# Minibinder mutations against a SPOR domain-containing protein

The target is a SPOR domain-containing protein.

Target sequence: MPAATKVAAENTKTKPAAKNAKTKLADADEPKSKGKKKKNPKATYAIQVGAFKDKSLASDWVKKMQSRFGEHLTDSTTQIAKNDNGWYRTRFATLTKEQAAAACKSISAKHLDCMVIKPEA

Starting minibinder: QRRRRAEEEEEERMIEEFRRELQEDPQRFEMFEDYKEQIREAMENDDDEGAEDGLEQFNNFIQRYKGSRNYRVLRRLYNRLRREFERRRRRRQ

Modelled complex:
């Protein structure tokens, strides 16, 4: 790790974030919410699928979970929030109670951690 | 007042025992803390549905430790939380 030259080689252009920046670029100019999904007033639940000390690890986990369990997470809102202990909790919000339970059931069946998060009221 | 502190101290010892038994897997320890906090908040707010749901989730979480020493500690914590929930609910009836 002492070779700072490797870091300079990654001066961003070489790794044109084509891998990870897609998510944030896809949000710019988003008139394409195809069929404005009617806001579901009961979609106040979330699931928590991990906690990481490093924000980039949390972000990578979010992408992996979206890829593997996309059918459960299509309507969800991704949340990565740091708690008072310095951990980044990885959550998918904007789910109904039923959607959250189904997602956690599927995730747990693959031996992964999942916790349904009750709405804040 | 002093009873509350004694119970808090016992709970802290059980959590520390779990942390040692988990072999310092801090990722899973943080998930465990979140389960416990969610259940405790539901009980303090008299949210019986939330407490029951949280206890079921915690029980499912601990099943991943079946067959290990961590399971015994987690099961004792679960039974203690379940008993506390039931005691609080009956007091309100």
């Amino acid at each position: 790790m002492p070779a700072a030259t490797k870091v300079a080689a990654e001066n961003t252009k070489t790794k044109p974030a084509a891998k990870n920046a897609k998510t944030k670029l896809a949000d710019a100019d988003e008139p394409k919410s195809k069929g404005k999904k009617k806001k579901n007033p009961k979609a106040t639940y979330a699931i928590q699928v991990g906690a990481f000390k490093d924000k980039s690890l949390a972000s990578d986990w979010v992408k992996k979970m979206q890829s593997r369990f996309g059918e459960h997470l299509t309507d969800s809102t991704t949340q990565i929030a740091k708690n008072d202990n310095g951990w980044y909790r990885t959550r998918f919000a904007t789910l109904t109670k039923e959607q959250a339970a189904a997602a956690c059931k599927s995730i747990s069946a693959k031996h992964l951690d999942c916790m349904v998060i009750k709405p804040e009221a | 007042q002093r009873r509350r502190r004694a119970e808090e101290e016992e709970e802290e010892r059980m959590i520390e025992e779990f942390r040692r038994e988990l072999q310092e897997d801090p990722q899973r320890f943080e998930m465990f803390e979140d389960y416990k906090e969610q259940i405790r908040e539901a009980m303090e707010n008299d949210d019986d549905e939330g407490a029951e749901d949280g206890l079921e989730q915690f029980n499912n979480f601990i099943q991943r430790y079946k067959g290990s020493r961590n399971y015994r500690v987690l099961r004792r914590l679960y039974n203690r939380l379940r008993r506390e929930f039931e005691r609080r609910r009956r007091r309100r009836q």

All structures and binding effects described here are inferred by computation rather than observed in experiments.

## The binder's second and third helices

Trial 1 mutates binder glutamine 57 to arginine, and predicted affinity is lower than for the parent (the best design so far, here the starting one). From helix 3, Gln57 packs against target Met115 and Val116 and hydrogen-bonds to the Val116 backbone. The longer, charged arginine may fit this strand poorly, but the mutant's placement is too uncertain to tell.

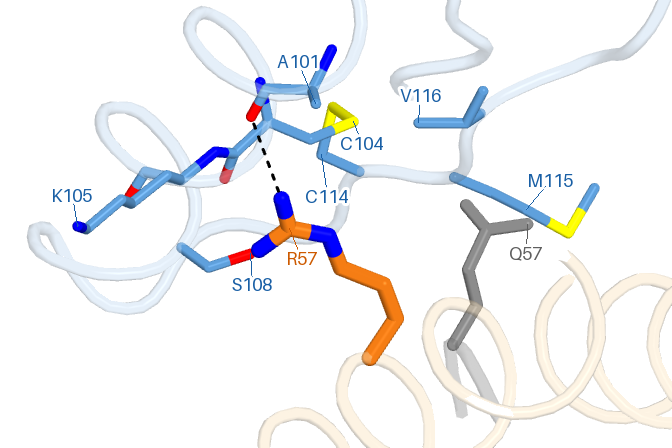
Glutamine 57 to arginine near target Cys114, Met115 and Val116, with the old side chain gray, the new one orange and target residues blue. These views use one predicted model apiece and draw its polar contacts as dashes; the text goes by what most predictions agree on, which may be fewer bonds.

In trial 2, aspartate 34 to tryptophan is predicted to impair binding. Asp34, in helix 2, hydrogen-bonds to target Gln48, forms a salt bridge with Arg89 and rests on Met115. Tryptophan is bulky and cannot supply that charge, a plausible cause of the loss, although no reliable bound model emerges.

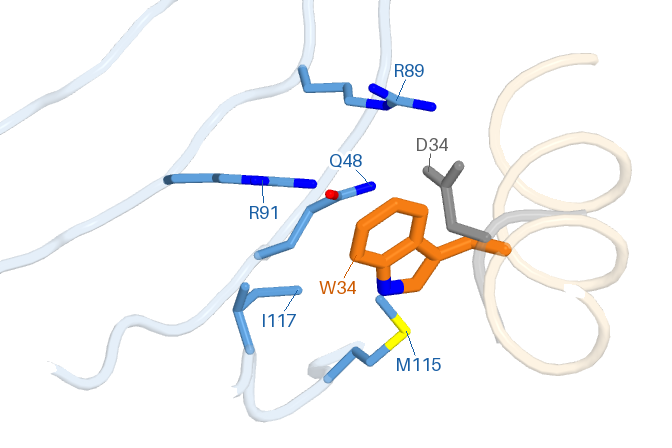
Aspartate 34 to tryptophan, overlaid on the parent's pose, with target Gln48, Arg89 and Met115.

Proline 26 to valine, in trial 3, scores below the parent. Pro26 lies in helix 2 against target Trp87. Proline rings often stack well on aromatic side chains, and valine may not reproduce that fit; how the mutant would dock is unresolved.

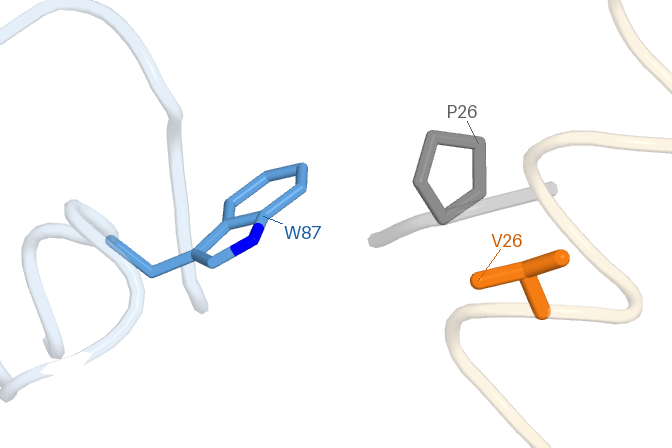
Proline 26 to valine, overlaid on the parent's pose, beside target Trp87.

Trial 4 changes arginine 64 to phenylalanine, which underperforms in silico. This helix 3 arginine lies along a target loop, touching His111 and Leu112, hydrogen-bonding to the His111 backbone and pairing with Asp113. Phenylalanine could offer packing but neither polar interaction. With no trustworthy pose, that explanation stays tentative.

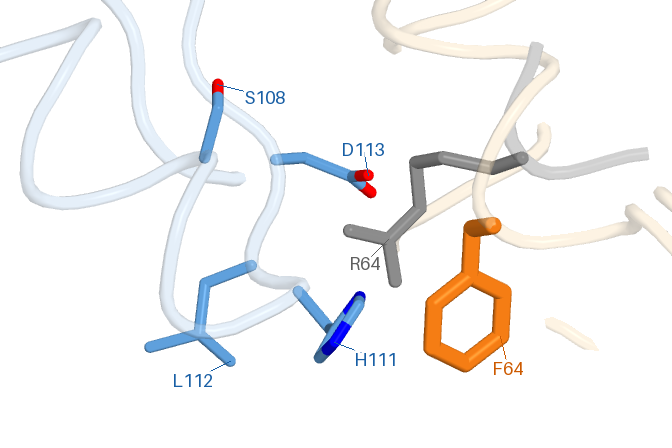
Arginine 64 to phenylalanine beside target His111, Leu112 and Asp113.

In trial 5, glutamine 27 to tryptophan is predicted to destabilize the complex. Gln27, in helix 2, hydrogen-bonds to the backbone of target Ala51 and leans on Phe52. A large ring may be hard to accommodate here, but the mutant cannot be placed with confidence. The starting design remains the parent.

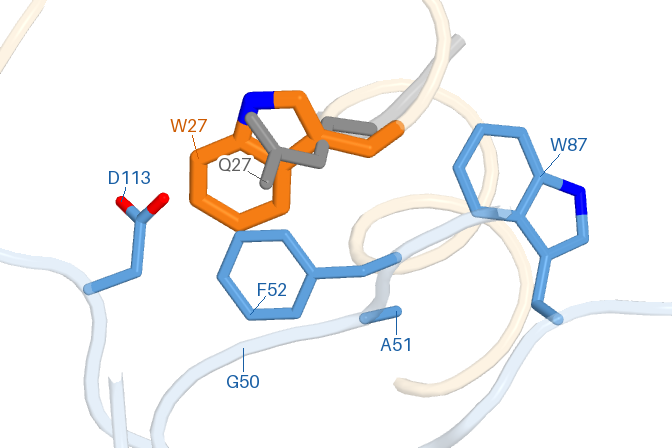
Glutamine 27 to tryptophan near target Ala51, Phe52 and Trp87.

## Helix 2 over the target's strands

Trial 6 takes methionine 31 to tryptophan, and predicted affinity is much higher. Met31 touches target Gly50 and Gln48. Trp31 keeps those contacts and extends to Val49, Asp113, Cys114 and Met115. Since glycine has no side chain, Gly50 probably leaves room for a broad, flat ring to lie against the sheet.

Elsewhere, binder Gln38 gains a hydrogen bond to the target's Lys118 backbone, while binder Gln27 and Arg64 stop packing on Phe52 and His111, respectively. The Trp31 design becomes the parent.

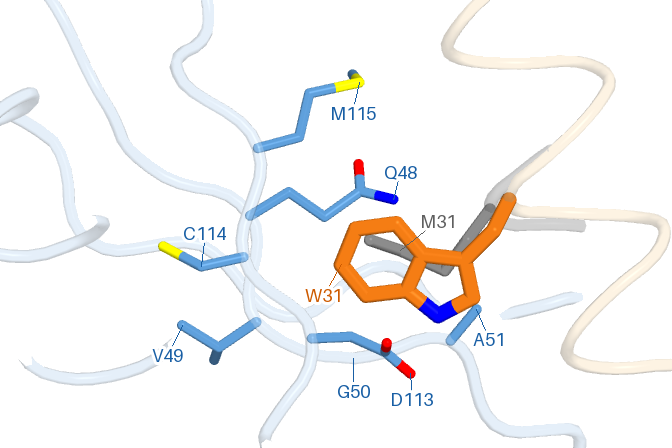
Methionine 31 to tryptophan among target Gln48, Val49, Gly50, Asp113, Cys114 and Met115.

Glutamate 30 to aspartate, in trial 7, scores far below this new parent. Both side chains pack on target Trp87, but Glu30 hydrogen-bonds to Asn85, whereas Asp30 bonds to Asn83. The charge is unchanged, so reach may be what matters, though the exchange of partners does not readily explain so large a drop.

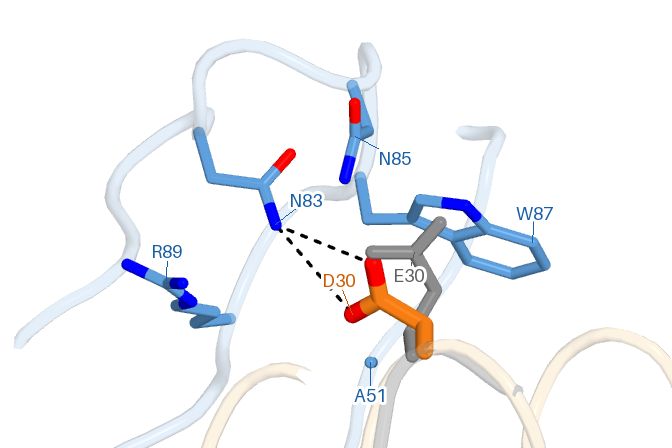
Glutamate 30 to aspartate near target Asn83, Asn85 and Trp87.

## The periphery and the polar contacts

Trial 8 combines leucine 22 to arginine with asparagine 60 to aspartate, and the pair is predicted to improve binding. Neither position, in helices 1 and 3 respectively, holds a lasting contact with the target before or after. Other binder residues shift: Gln38 now packs on target Met115 and Tyr65 hydrogen-bonds to Asp113, while Gln27 leaves Ala51 and Arg28 loses its salt bridge to Asp113. The effect seems indirect and cannot be assigned to either mutation. Both pass into the new parent.

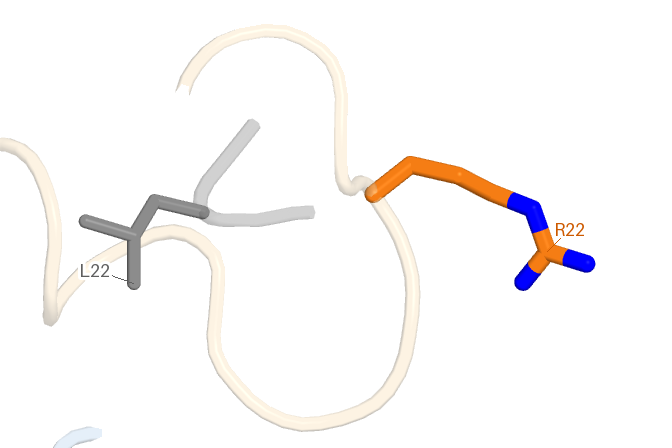
Leucine 22 to arginine, with the old binder overlaid on the new pose and no target residue near enough to draw.

In trial 9, glutamine 27 to lysine together with glutamate 49 to isoleucine gives much lower predicted affinity. Lys27 packs on target Trp87, as Gln27 does in this parent. Ile49, in helix 3, gives up the salt bridge from Glu49 to target Lys97 and finds no replacement, and binder Gln57 slips off Met115. The broken charge pair is a reasonable suspect, but the added positive charge at position 27 could also contribute.

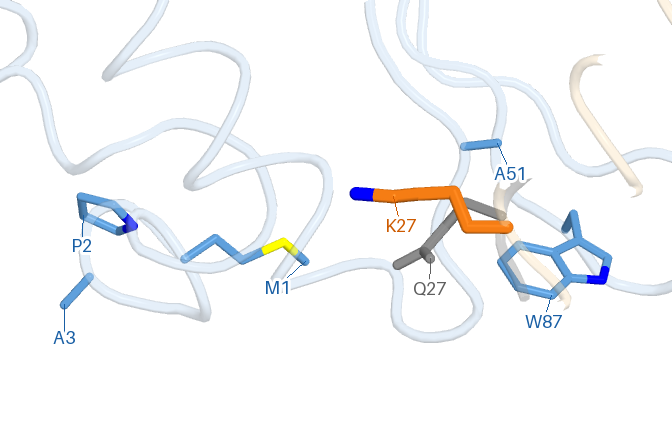
Glutamine 27 to lysine near target Ala51 and Trp87.

Trial 10, glutamine 38 to arginine, is predicted to destabilize the complex considerably. From helix 2, Gln38 packs on target Met115 and hydrogen-bonds to the backbone of Val116 and Lys118. Arg38 packs on Met115 and Ile117 but loses those bonds and brings its positive charge close to target Arg91. Binder Gln27 regains its bond to the Ala51 backbone, while Glu30 loses one to Trp87. Repulsion and the missing backbone bonds probably account for the decline.

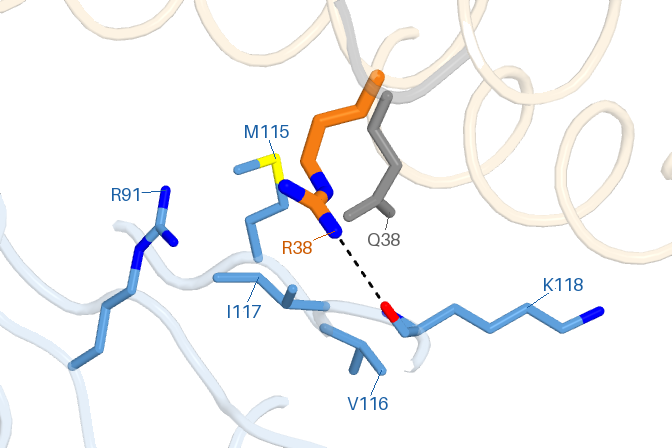
Glutamine 38 to arginine with target Arg91, Met115, Val116, Ile117 and Lys118.

Trial 11 pairs aspartate 34 to glutamate with tyrosine 35 to phenylalanine, and it underperforms badly in silico. Glu34 still touches target Met115 and forms salt bridges with both Arg89 and Arg91, but it lacks the hydrogen bond to Gln48. Phe35 stays on Met115 but has no hydroxyl to bond with the Cys114 backbone. Binder Gln38 also stops packing on Met115, and Gln27 picks up the Ala51 backbone. An added salt bridge evidently does not guarantee a predicted gain, though this trial cannot separate the mutations.

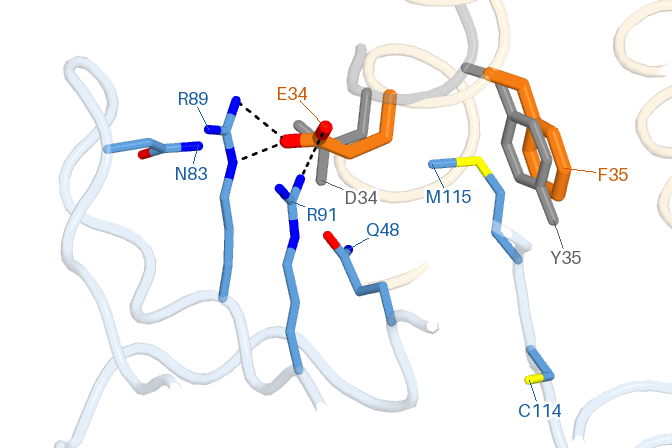
Aspartate 34 to glutamate and tyrosine 35 to phenylalanine, with target Gln48, Arg89, Arg91, Cys114 and Met115.

With glutamate 24 to tyrosine in trial 12, predicted affinity is essentially unchanged. Neither side chain at this helix 1 position engages the target consistently, so the new ring presumably has nothing to pack against. Binder Gln57 loses its contact with target Met115 at no apparent cost. The parent is retained.

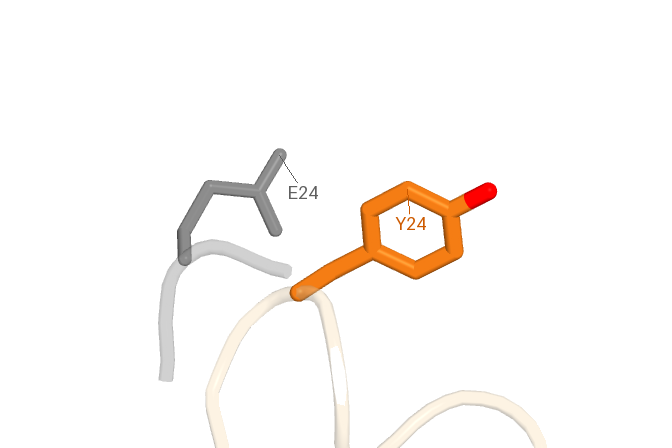
Glutamate 24 to tyrosine, with the old binder overlaid on the new pose and no target residue within drawing range.

## The target segment from Asp113 to Lys118

Trial 13 makes tyrosine 35 to isoleucine and aspartate 47 to glutamine, a combination predicted to impair binding severely. In the parent, Tyr35 bonds to the target's Cys114 backbone and covers Met115, while Asp47, in a binder loop, pairs with target Lys118. The mutations remove an aromatic ring and a negative charge at once. Either could matter, and there is no dependable model of the complex to consult.

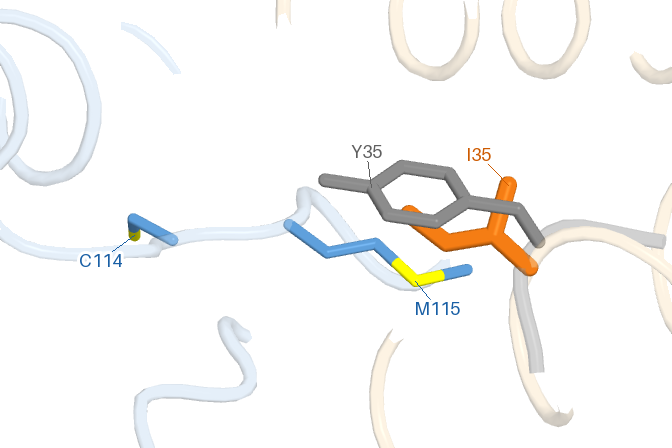
Tyrosine 35 to isoleucine, overlaid on the parent's pose, beside target Cys114 and Met115.

In trial 14, tyrosine 35 to valine plus glutamine 38 to arginine scores far below the parent. Both original residues pack on target Met115 and hydrogen-bond to the neighboring backbone, and the mutant's binding mode is left uncertain. Arg38 alone already causes a large predicted loss, so little can be concluded about the small, branched valine.

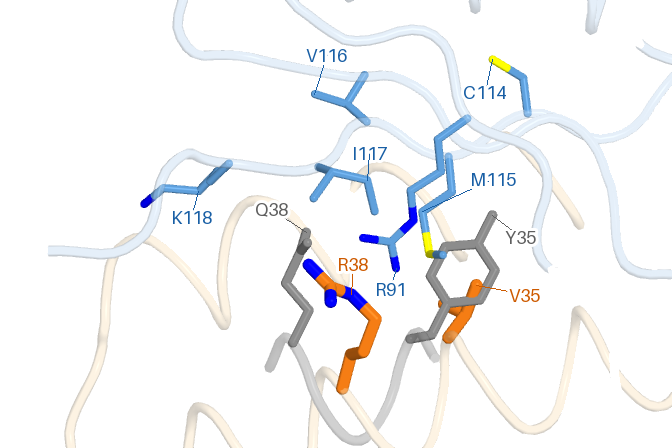
Tyrosine 35 to valine and glutamine 38 to arginine near target Arg91, Cys114, Met115, Val116 and Lys118.

Tyrosine 65 to arginine, in trial 15, outperforms the parent in silico. Tyr65 sits in the loop after helix 3, where it packs on and hydrogen-bonds to target Asp113. Arg65 forms a salt bridge instead, which probably suits the acidic side chain better. Binder Glu30 also trades its hydrogen bond to target Asn85 for a backbone hydrogen bond with Arg89. This design becomes the parent.

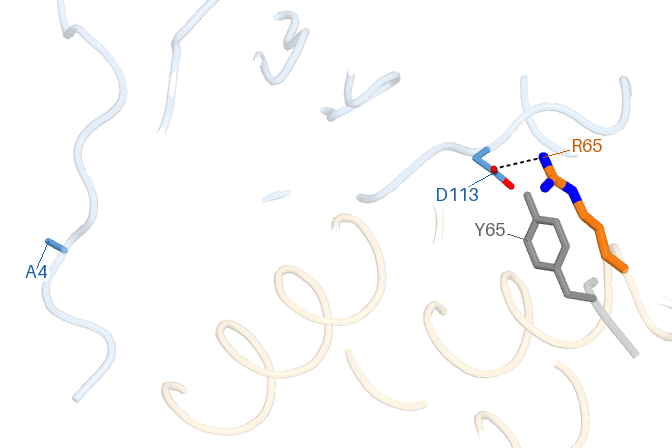
Tyrosine 65 to arginine beside target Asp113.

## The length of helix 2

Trial 16 joins glutamate 33 to leucine with tyrosine 35 to phenylalanine, and it scores level with the parent. Position 33 only grazes target Asn85 with either side chain. Phe35 keeps the packing on Met115 and loses the bond to the Cys114 backbone, while binder Glu30 recovers its bond to Asn85. Unless Leu33 compensates, the tyrosine hydroxyl appears dispensable. That points to Glu34 as the likelier problem in trial 11, although the parents differ. Neither mutation is kept.

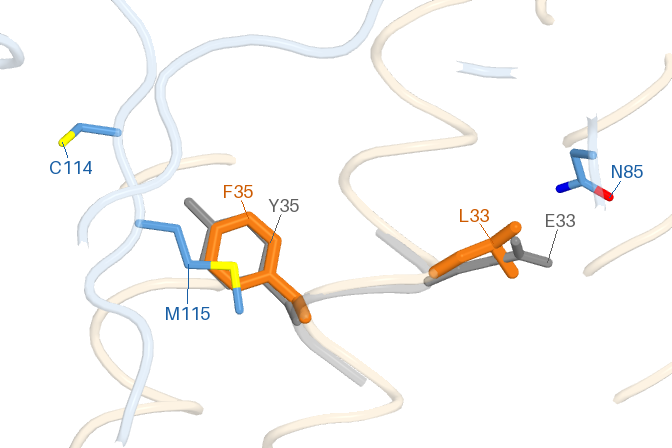
Glutamate 33 to leucine and tyrosine 35 to phenylalanine, with target Asn85, Cys114 and Met115.

In trial 17, glutamate 41 to aspartate is predicted to leave binding about the same, and the parent stands. Neither residue makes a persistent contact with the target. The same shortening is costly at position 30, which suggests that side-chain length matters mainly where there is a partner to reach.

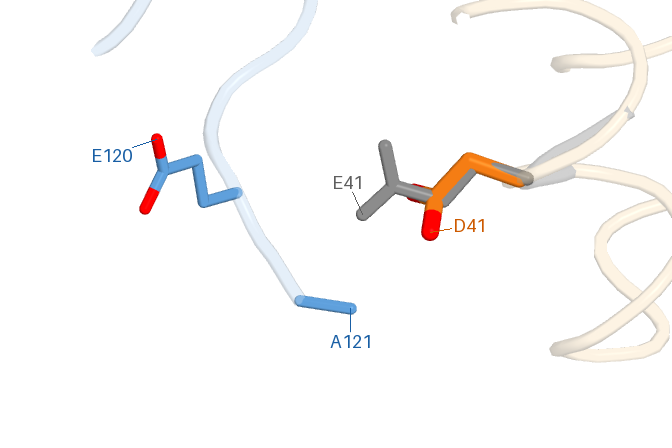
Glutamate 41 to aspartate near target Glu120 and Ala121.

Trial 18 changes tryptophan 31 to phenylalanine, and predicted affinity is much lower. The smaller ring still touches target Gln48, Val49, Asp113 and Cys114, but no longer Gly50 or Met115. Binder Glu30 loses its backbone bond with Arg89 and packs on Ala51, Gln57 leaves Met115, and Arg64 shifts its packing from His111 to Ser108. As with methionine, the side chain seems too small to cover the whole patch, so aromatic character alone is apparently not enough.

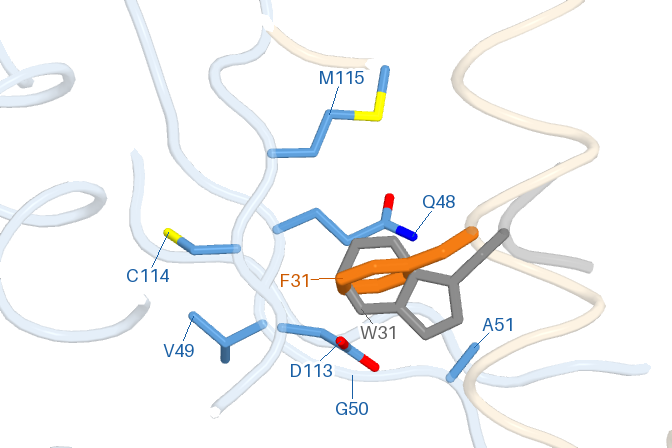
Tryptophan 31 to phenylalanine among target Gln48, Val49, Gly50, Asp113, Cys114 and Met115.

## The complex as a whole

The best design overall comes from trial 15 and carries Arg22, Trp31, Asp60 and Arg65. It scores far above the starting design, and its interface is modelled with confidence.

Final minibinder: QRRRRAEEEEEERMIEEFRRERQEDPQRFEWFEDYKEQIREAMENDDDEGAEDGLEQFNDFIQRRKGSRNYRVLRRLYNRLRREFERRRRRRQ

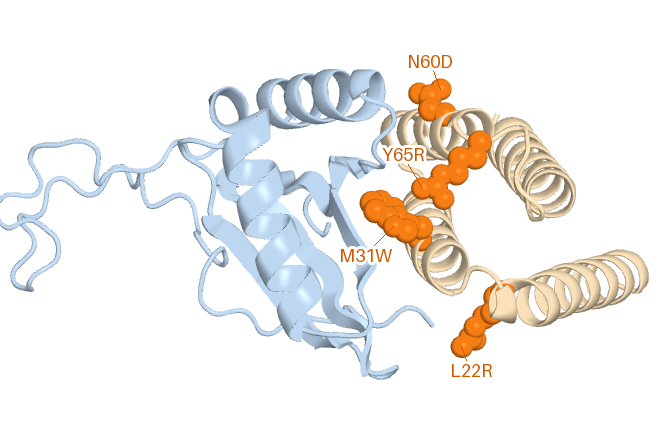
The whole final complex, with the target pale blue, the binder pale orange and side chains that differ from the start as orange spheres.

## What the predictions favor

Above all, the predictions favor tryptophan at binder position 31, spanning the target's Gln48–Gly50 strand and Asp113–Met115 segment. Around it, they favor proline at 26 and glutamate at 30 against target Trp87, and aspartate at 34 to meet Gln48 and Arg89. Glutamines at 38 and 57 suit the target backbone around Val116. An aromatic ring at 35 covers Met115, though its necessity is not tested in isolation.

Charges fare best when matched to the local surface. Binder arginines at 64 and 65 pair with target Asp113. Binder Asp47 meets target Lys118, and Glu49 and Asp53 meet Lys97, but none of these acidic residues is mutated alone. Arg22 and Asp60 are favored as a pair, for reasons the contacts leave unclear.

The predictions argue against arginine at 38 or 57, tryptophan at 27 or 34, phenylalanine at 64, and smaller side chains at 30 or 31. Lengthening Asp34 is also suspect. The mutations tried at positions 24 and 41, which lack steady target contacts, make little predicted difference.